# Swapping residues in an antibody against a peptidase M15A domain protein

The target was Peptidase M15A C-terminal domain-containing protein.

Target sequence: MKGGVYRMLTKYFTIKELSHSDTAVARGIDNTPTGEVVHNLTELVENVLDPLREKYGKPIRVSSGYRSAVLNRSVNGATSSQHLLGQAADITVGSKEGNRRLFEIIRKELPFDQLIDEKDFSWVHVSFRTGKNRKQVLKL

Starting antibody Fv, numbered sequentially along each chain: VH: QVQLVQSGAEVKKPGSSVKVSCKASGYTFTDYDMSWVRQAPGQGLEWIGGIIILINLINYNAKFQGRVTITVDKSTTTAYMELSSLRSEDTAVYFCARLEQGDYGPGMDVWGQGTTVTVSS VL: DIQMTQSPSSLSASVGDRVTITCKASQSVRKYLAWYQQKPGKAPKFLIYAVKFLHSGVPDRFSGSGSGTDFTLTISSLQPEDFATYFCQQNNSDPTTFGQGTKLEIK

Every structure and binding effect described here was predicted by computation, not measured.

## Heavy-chain p.Gly102Thr / light-chain p.Phe53Tyr

The first mutant combined heavy-chain p.Gly102Thr / light-chain p.Phe53Tyr, and its predicted effect was negative relative to the template (the best design so far, here the starting antibody). In CDR-H3, Thr102 kept glycine's backbone hydrogen bond with target Ser80 and added a bond to target Gln114. In CDR-L2, Tyr53 still lay against target Leu138, but exchanged contact with Leu140 for a hydrogen bond to the Lys139 backbone. Lost loop flexibility or hydrophobic contact may have outweighed the new bonds. Neither swap was kept.

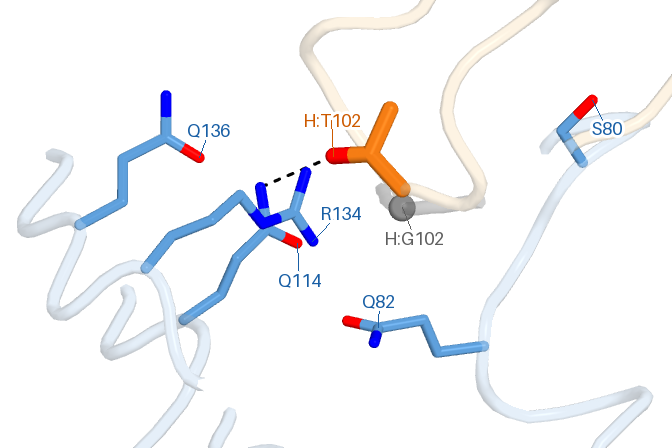
Heavy-chain p.Gly102Thr near target Ser80 and Gln114, with the old side chain gray, the new one orange and target residues blue. Each close-up shows one of several predicted models, with close polar atoms joined by dashes; the text goes by what most predictions agree on, which may be fewer bonds.

## Heavy-chain p.Gly105Ala

With heavy-chain p.Gly105Ala, the modelled interaction was essentially unchanged. This CDR-H3 glycine had no consistent target contact, and alanine only grazed target Gln114 and Arg134. A methyl group apparently fitted without contributing much, so the template stayed.

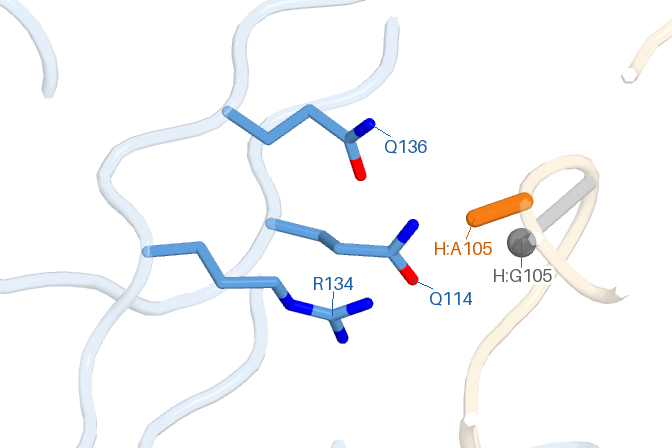
Heavy-chain p.Gly105Ala with target Gln114, Arg134 and Gln136.

## Heavy-chain p.Asp31Ser / p.Glu100Thr

Heavy-chain p.Asp31Ser / p.Glu100Thr had a strongly negative predicted effect. In the template, Asp31 of CDR-H1 formed a salt bridge with target Lys132, while Glu100 of CDR-H3 paired with target Arg129 and Arg134. The mutant could not be placed reliably on the target, leaving its contacts unknown. Removing negative charge opposite a basic patch was a plausible cause, though neither swap could be blamed individually. Both were dropped.

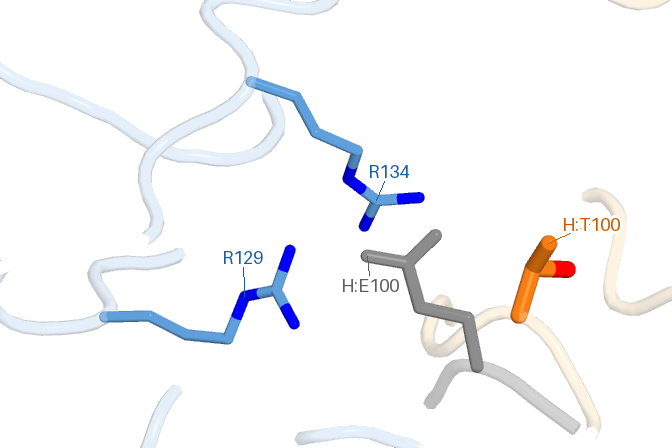
Heavy-chain p.Glu100Thr with target Arg129 and Arg134.

## Heavy-chain p.Leu54Trp / light-chain p.Asn91Tyr

After heavy-chain p.Leu54Trp / light-chain p.Asn91Tyr, the modelled interaction got much weaker. Leu54 in CDR-H2 had rested against target Glu36 and Leu85, and tryptophan also reached Val37 and Asn40 on that helical surface. In CDR-L3, Asn91 had hydrogen-bonded to target Thr79, whereas tyrosine found no lasting partner. Either bulky ring may have been hard to accommodate. The template was retained.

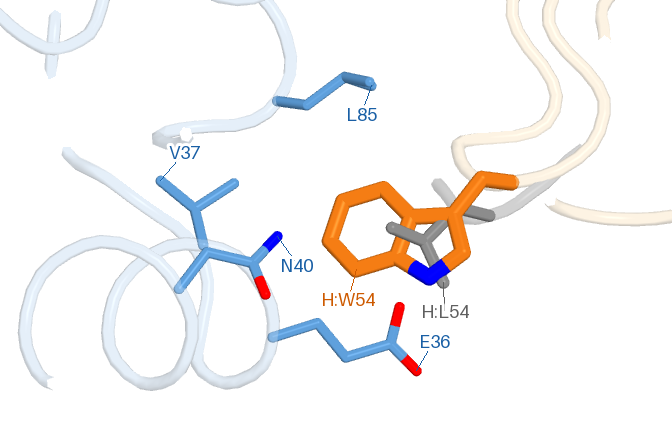
Heavy-chain p.Leu54Trp with target Glu36, Val37, Asn40 and Leu85.

## Light-chain p.Asp94Tyr

For light-chain p.Asp94Tyr, the predicted effect was positive. The CDR-L3 aspartate already touched target Thr79, and tyrosine kept that contact while hydrogen-bonding to its backbone. Light-chain Arg30 also settled against target Asn76. The longer, uncharged side chain probably suited this target loop by offering both a broad surface and a hydrogen-bond donor. This mutant became the template.

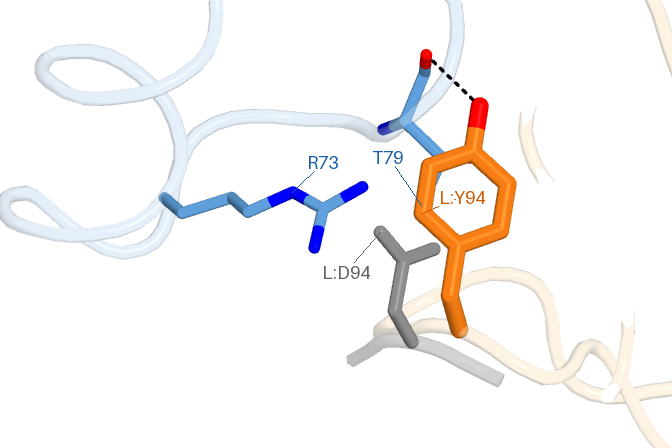
Light-chain p.Asp94Tyr with target Arg73 and Thr79.

## Heavy-chain p.Leu54Thr / p.Gln101Leu

Heavy-chain p.Leu54Thr / p.Gln101Leu made the modelled interaction weaker. The shorter, more polar Thr54 only brushed target Glu36 and Leu85. In CDR-H3, Leu101 preserved glutamine's contact with target Leu85 and its backbone hydrogen bond to target Arg134. That suggested poorer filling at position 54 as the cause, although the swaps were not separated. Neither was carried forward.

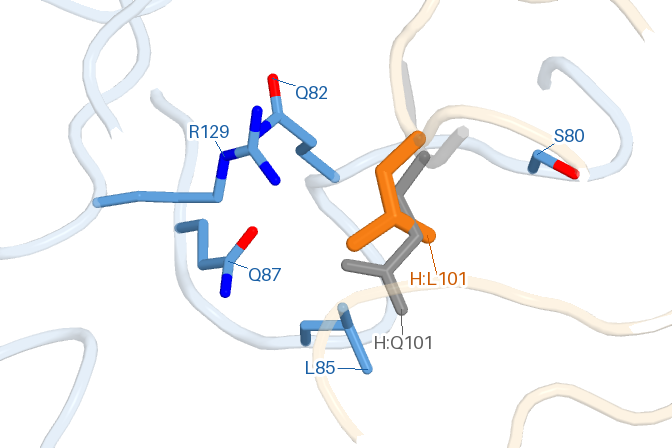
Heavy-chain p.Gln101Leu with target Ser80, Gln82 and Leu85.

## Heavy-chain p.Leu57Met / light-chain p.Tyr49Gly

The pair heavy-chain p.Leu57Met / light-chain p.Tyr49Gly gave a negative predicted effect. Met57 in CDR-H2 touched target Ala69 as leucine had, but removing the framework Tyr49 side chain eliminated a hydrogen bond to target Gln136. Heavy-chain Tyr104 also left target Ile116 and Glu118 for Leu138, hinting that the framework tyrosine helped position CDR-H3. The template did not change.

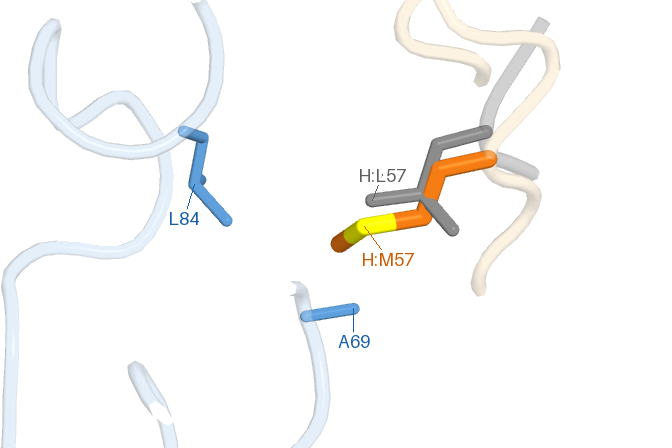
Heavy-chain p.Leu57Met with target Ala69 and Leu84.

## Light-chain p.Lys31Thr / p.Tyr49Leu

With light-chain p.Lys31Thr / p.Tyr49Leu, the modelled interaction got weaker. Lys31 in CDR-L1 had hydrogen-bonded to the backbone of target Leu140, which threonine scarcely reached. Leu49, lacking a hydroxyl, could not replace the bond to target Gln136. CDR-H3 was again disturbed: heavy-chain Asp103 and Tyr104 lost their hydrogen bonds to target His125 and Glu118, respectively. Both swaps were set aside.

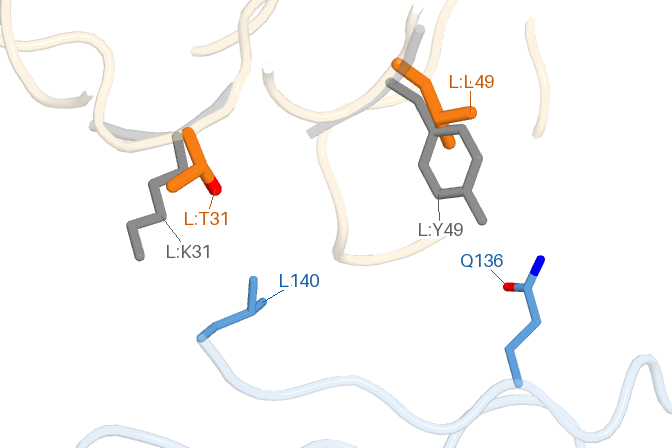
Light-chain p.Lys31Thr / p.Tyr49Leu with target Gln136 and Leu140.

## Heavy-chain p.Asp103Lys / light-chain p.Tyr49Asn

For heavy-chain p.Asp103Lys / light-chain p.Tyr49Asn, the predicted effect was large and negative. Asp103 in CDR-H3 had hydrogen-bonded to target Ser81, His125 and the Gln82 backbone, while Tyr49 bonded to target Gln136. No dependable arrangement of the mutant complex emerged. A long, positive lysine probably could not serve a network built around a short acid, but losing the tyrosine may also have contributed. The template stood.

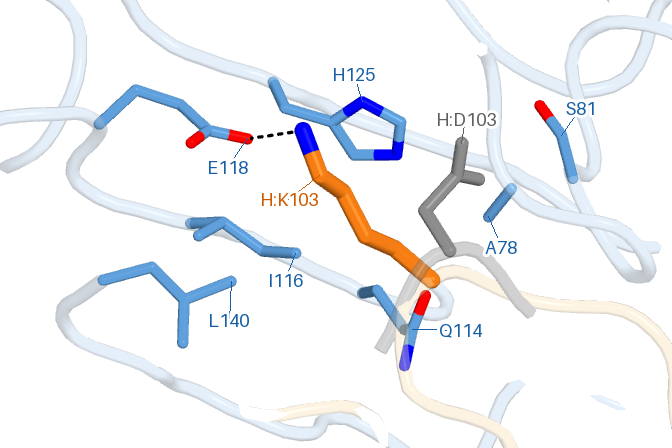
Heavy-chain p.Asp103Lys with target Ser81, Gln114, Glu118 and His125.

## Heavy-chain p.Leu54Val / light-chain p.Arg30Lys

Heavy-chain p.Leu54Val / light-chain p.Arg30Lys weakened the modelled interaction. Valine, like threonine earlier, hardly reached target Glu36 and Leu85, suggesting that hydrophobicity without length was insufficient. In CDR-L1, Lys30 kept arginine's hydrogen bond to the target Asn76 backbone but no longer nestled against that residue. Light-chain Tyr94 gained contact with target Arg73, while heavy-chain Asp103 lost its bond to target His125. Neither swap was adopted.

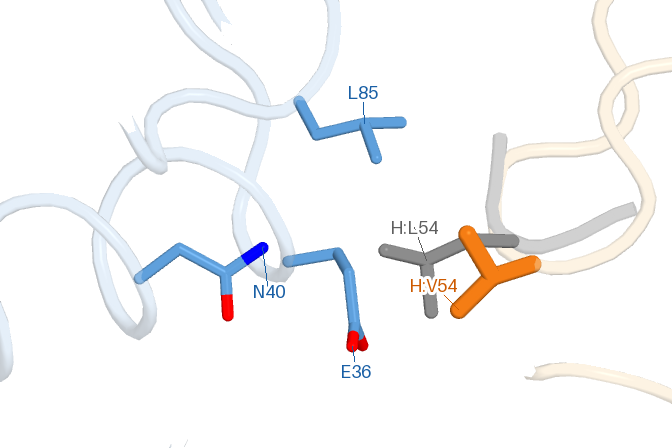
Heavy-chain p.Leu54Val with target Glu36, Asn40 and Leu85.

## Heavy-chain p.Gln101Met / p.Tyr104His

After heavy-chain p.Gln101Met / p.Tyr104His, the modelled interaction got stronger. Met101 kept glutamine's contacts and also leaned on target Ser80, to which heavy-chain Gly102 gained a hydrogen bond. Tyr104 had lain against target Ile116, Glu118 and Leu140. The smaller histidine instead met target Gln114 and Leu138, bonding to Gln114 through its side chain.

Flexible methionine and a compact ring may together have seated CDR-H3 better, even though hydrogen bonds disappeared, including those from heavy-chain Asp33 to target Ser80 and light-chain Tyr94 to target Thr79. Both swaps entered the template.

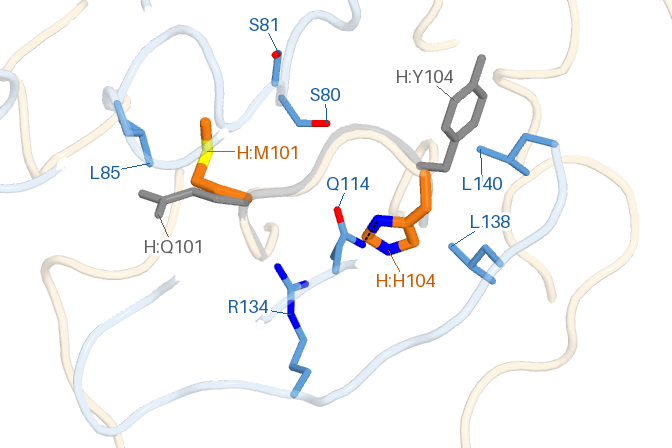
Heavy-chain p.Gln101Met / p.Tyr104His with target Ser80, Leu85, Gln114 and Leu138.

## Light-chain p.Thr96Trp

Light-chain p.Thr96Trp produced a strongly negative predicted effect. The CDR-L3 threonine had no regular target contact, whereas tryptophan pressed against target Thr79 and hydrogen-bonded to it. Other contacts were gained too, but heavy-chain His104 lost its hold on target Gln114, and heavy-chain Ile55 left target Leu84. These exchanges did not readily explain so large a drop; the bulky ring may have displaced neighbouring loops. The template kept threonine.

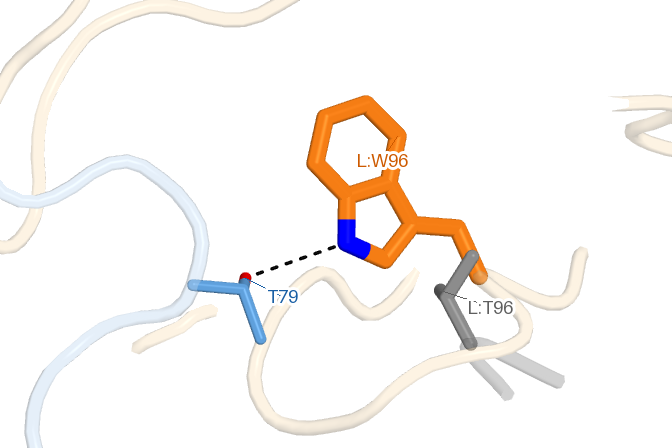
Light-chain p.Thr96Trp with target Thr79.

## Heavy-chain p.Pro106Glu / light-chain p.Asn91Leu

The pair heavy-chain p.Pro106Glu / light-chain p.Asn91Leu had a positive predicted effect. Pro106 in CDR-H3 had touched target Ser80, while glutamate instead hydrogen-bonded to target Gln114 and formed a salt bridge with Arg134. Leu91 lost asparagine's side-chain bond to target Thr79 but kept the backbone one, and heavy-chain His104 no longer rested on target Gln114. The new charge pairing was a likely contributor, though neither swap was tested alone. Both joined the template.

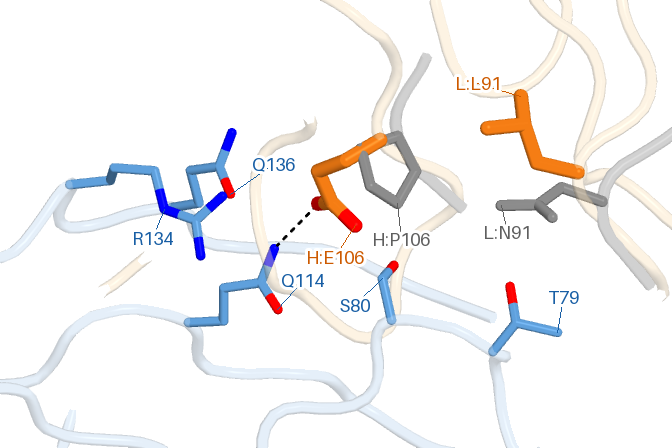
Heavy-chain p.Pro106Glu / light-chain p.Asn91Leu with target Thr79, Gln114 and Arg134.

## Heavy-chain p.Glu100Tyr

With heavy-chain p.Glu100Tyr, the modelled interaction became weaker. Tyrosine lay against target Arg129 and Arg134 and hydrogen-bonded to Arg129, but glutamate's salt bridges were gone. Heavy-chain Asp31 picked up a salt bridge to target Arg129, while heavy-chain Asp103 lost its bond to target His125. Consistent with the earlier threonine mutant, this single swap suggested that charge mattered at position 100. It was not kept.

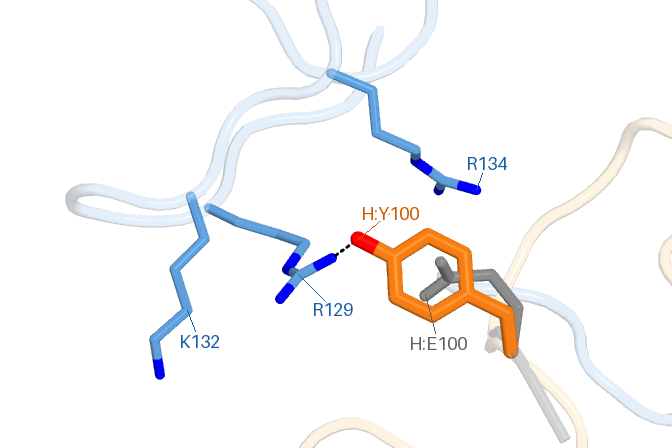
Heavy-chain p.Glu100Tyr with target Arg129, Lys132 and Arg134.

## The resulting antibody

The best design carried heavy-chain p.Gln101Met / p.Tyr104His / p.Pro106Glu and light-chain p.Asn91Leu / p.Asp94Tyr. Its modelled interaction was much stronger than the starting antibody's, and its interface was predicted with confidence.

Final sequence: VH: QVQLVQSGAEVKKPGSSVKVSCKASGYTFTDYDMSWVRQAPGQGLEWIGGIIILINLINYNAKFQGRVTITVDKSTTTAYMELSSLRSEDTAVYFCARLEMGDHGEGMDVWGQGTTVTVSS VL: DIQMTQSPSSLSASVGDRVTITCKASQSVRKYLAWYQQKPGKAPKFLIYAVKFLHSGVPDRFSGSGSGTDFTLTISSLQPEDFATYFCQQLNSYPTTFGQGTKLEIK

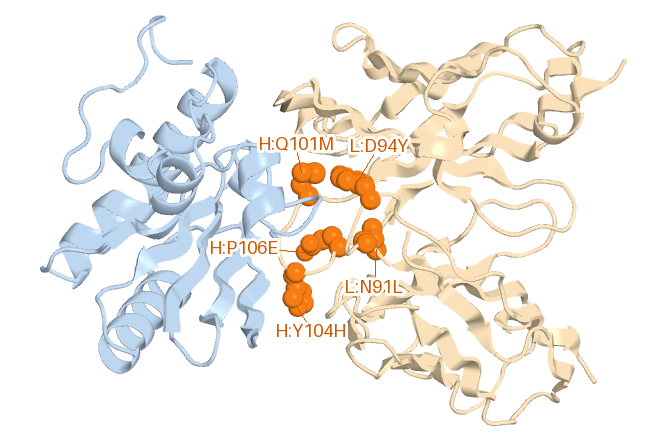
The whole final complex, with the target pale blue, the antibody pale orange and side chains that differ from the start as orange spheres.

## What this target wanted from a binder

The predictions favored an interface centred on an acidic CDR-H3. Heavy-chain Glu100 paired with target Arg129 and Arg134, heavy-chain Glu106 also engaged that Arg134, and heavy-chain Asp103 bonded to target Ser81 and His125. Between these acids, heavy-chain Met101 and His104 were favored as a pair, with glycine retained at 102 beside target Ser80.

Around that core, the models preferred a medium-sized hydrophobic side chain, leucine, at heavy-chain 54 against target Glu36 and Leu85. On the light chain they favored tyrosine at 94 against target Thr79, and apparently at 49 for its bond to target Gln136, although Tyr49 was never replaced alone. Light-chain 91 accepted leucine, which preserved the backbone bond to target Thr79.

The predictions argued against neutralizing or reversing the CDR-H3 acids, shortening heavy-chain Leu54, and placing large rings at heavy-chain 54 or light-chain 91 and 96. Of these warnings, only those for heavy-chain 100 and light-chain 96 rested on single swaps, and in both cases new contacts failed to make up for what was disturbed.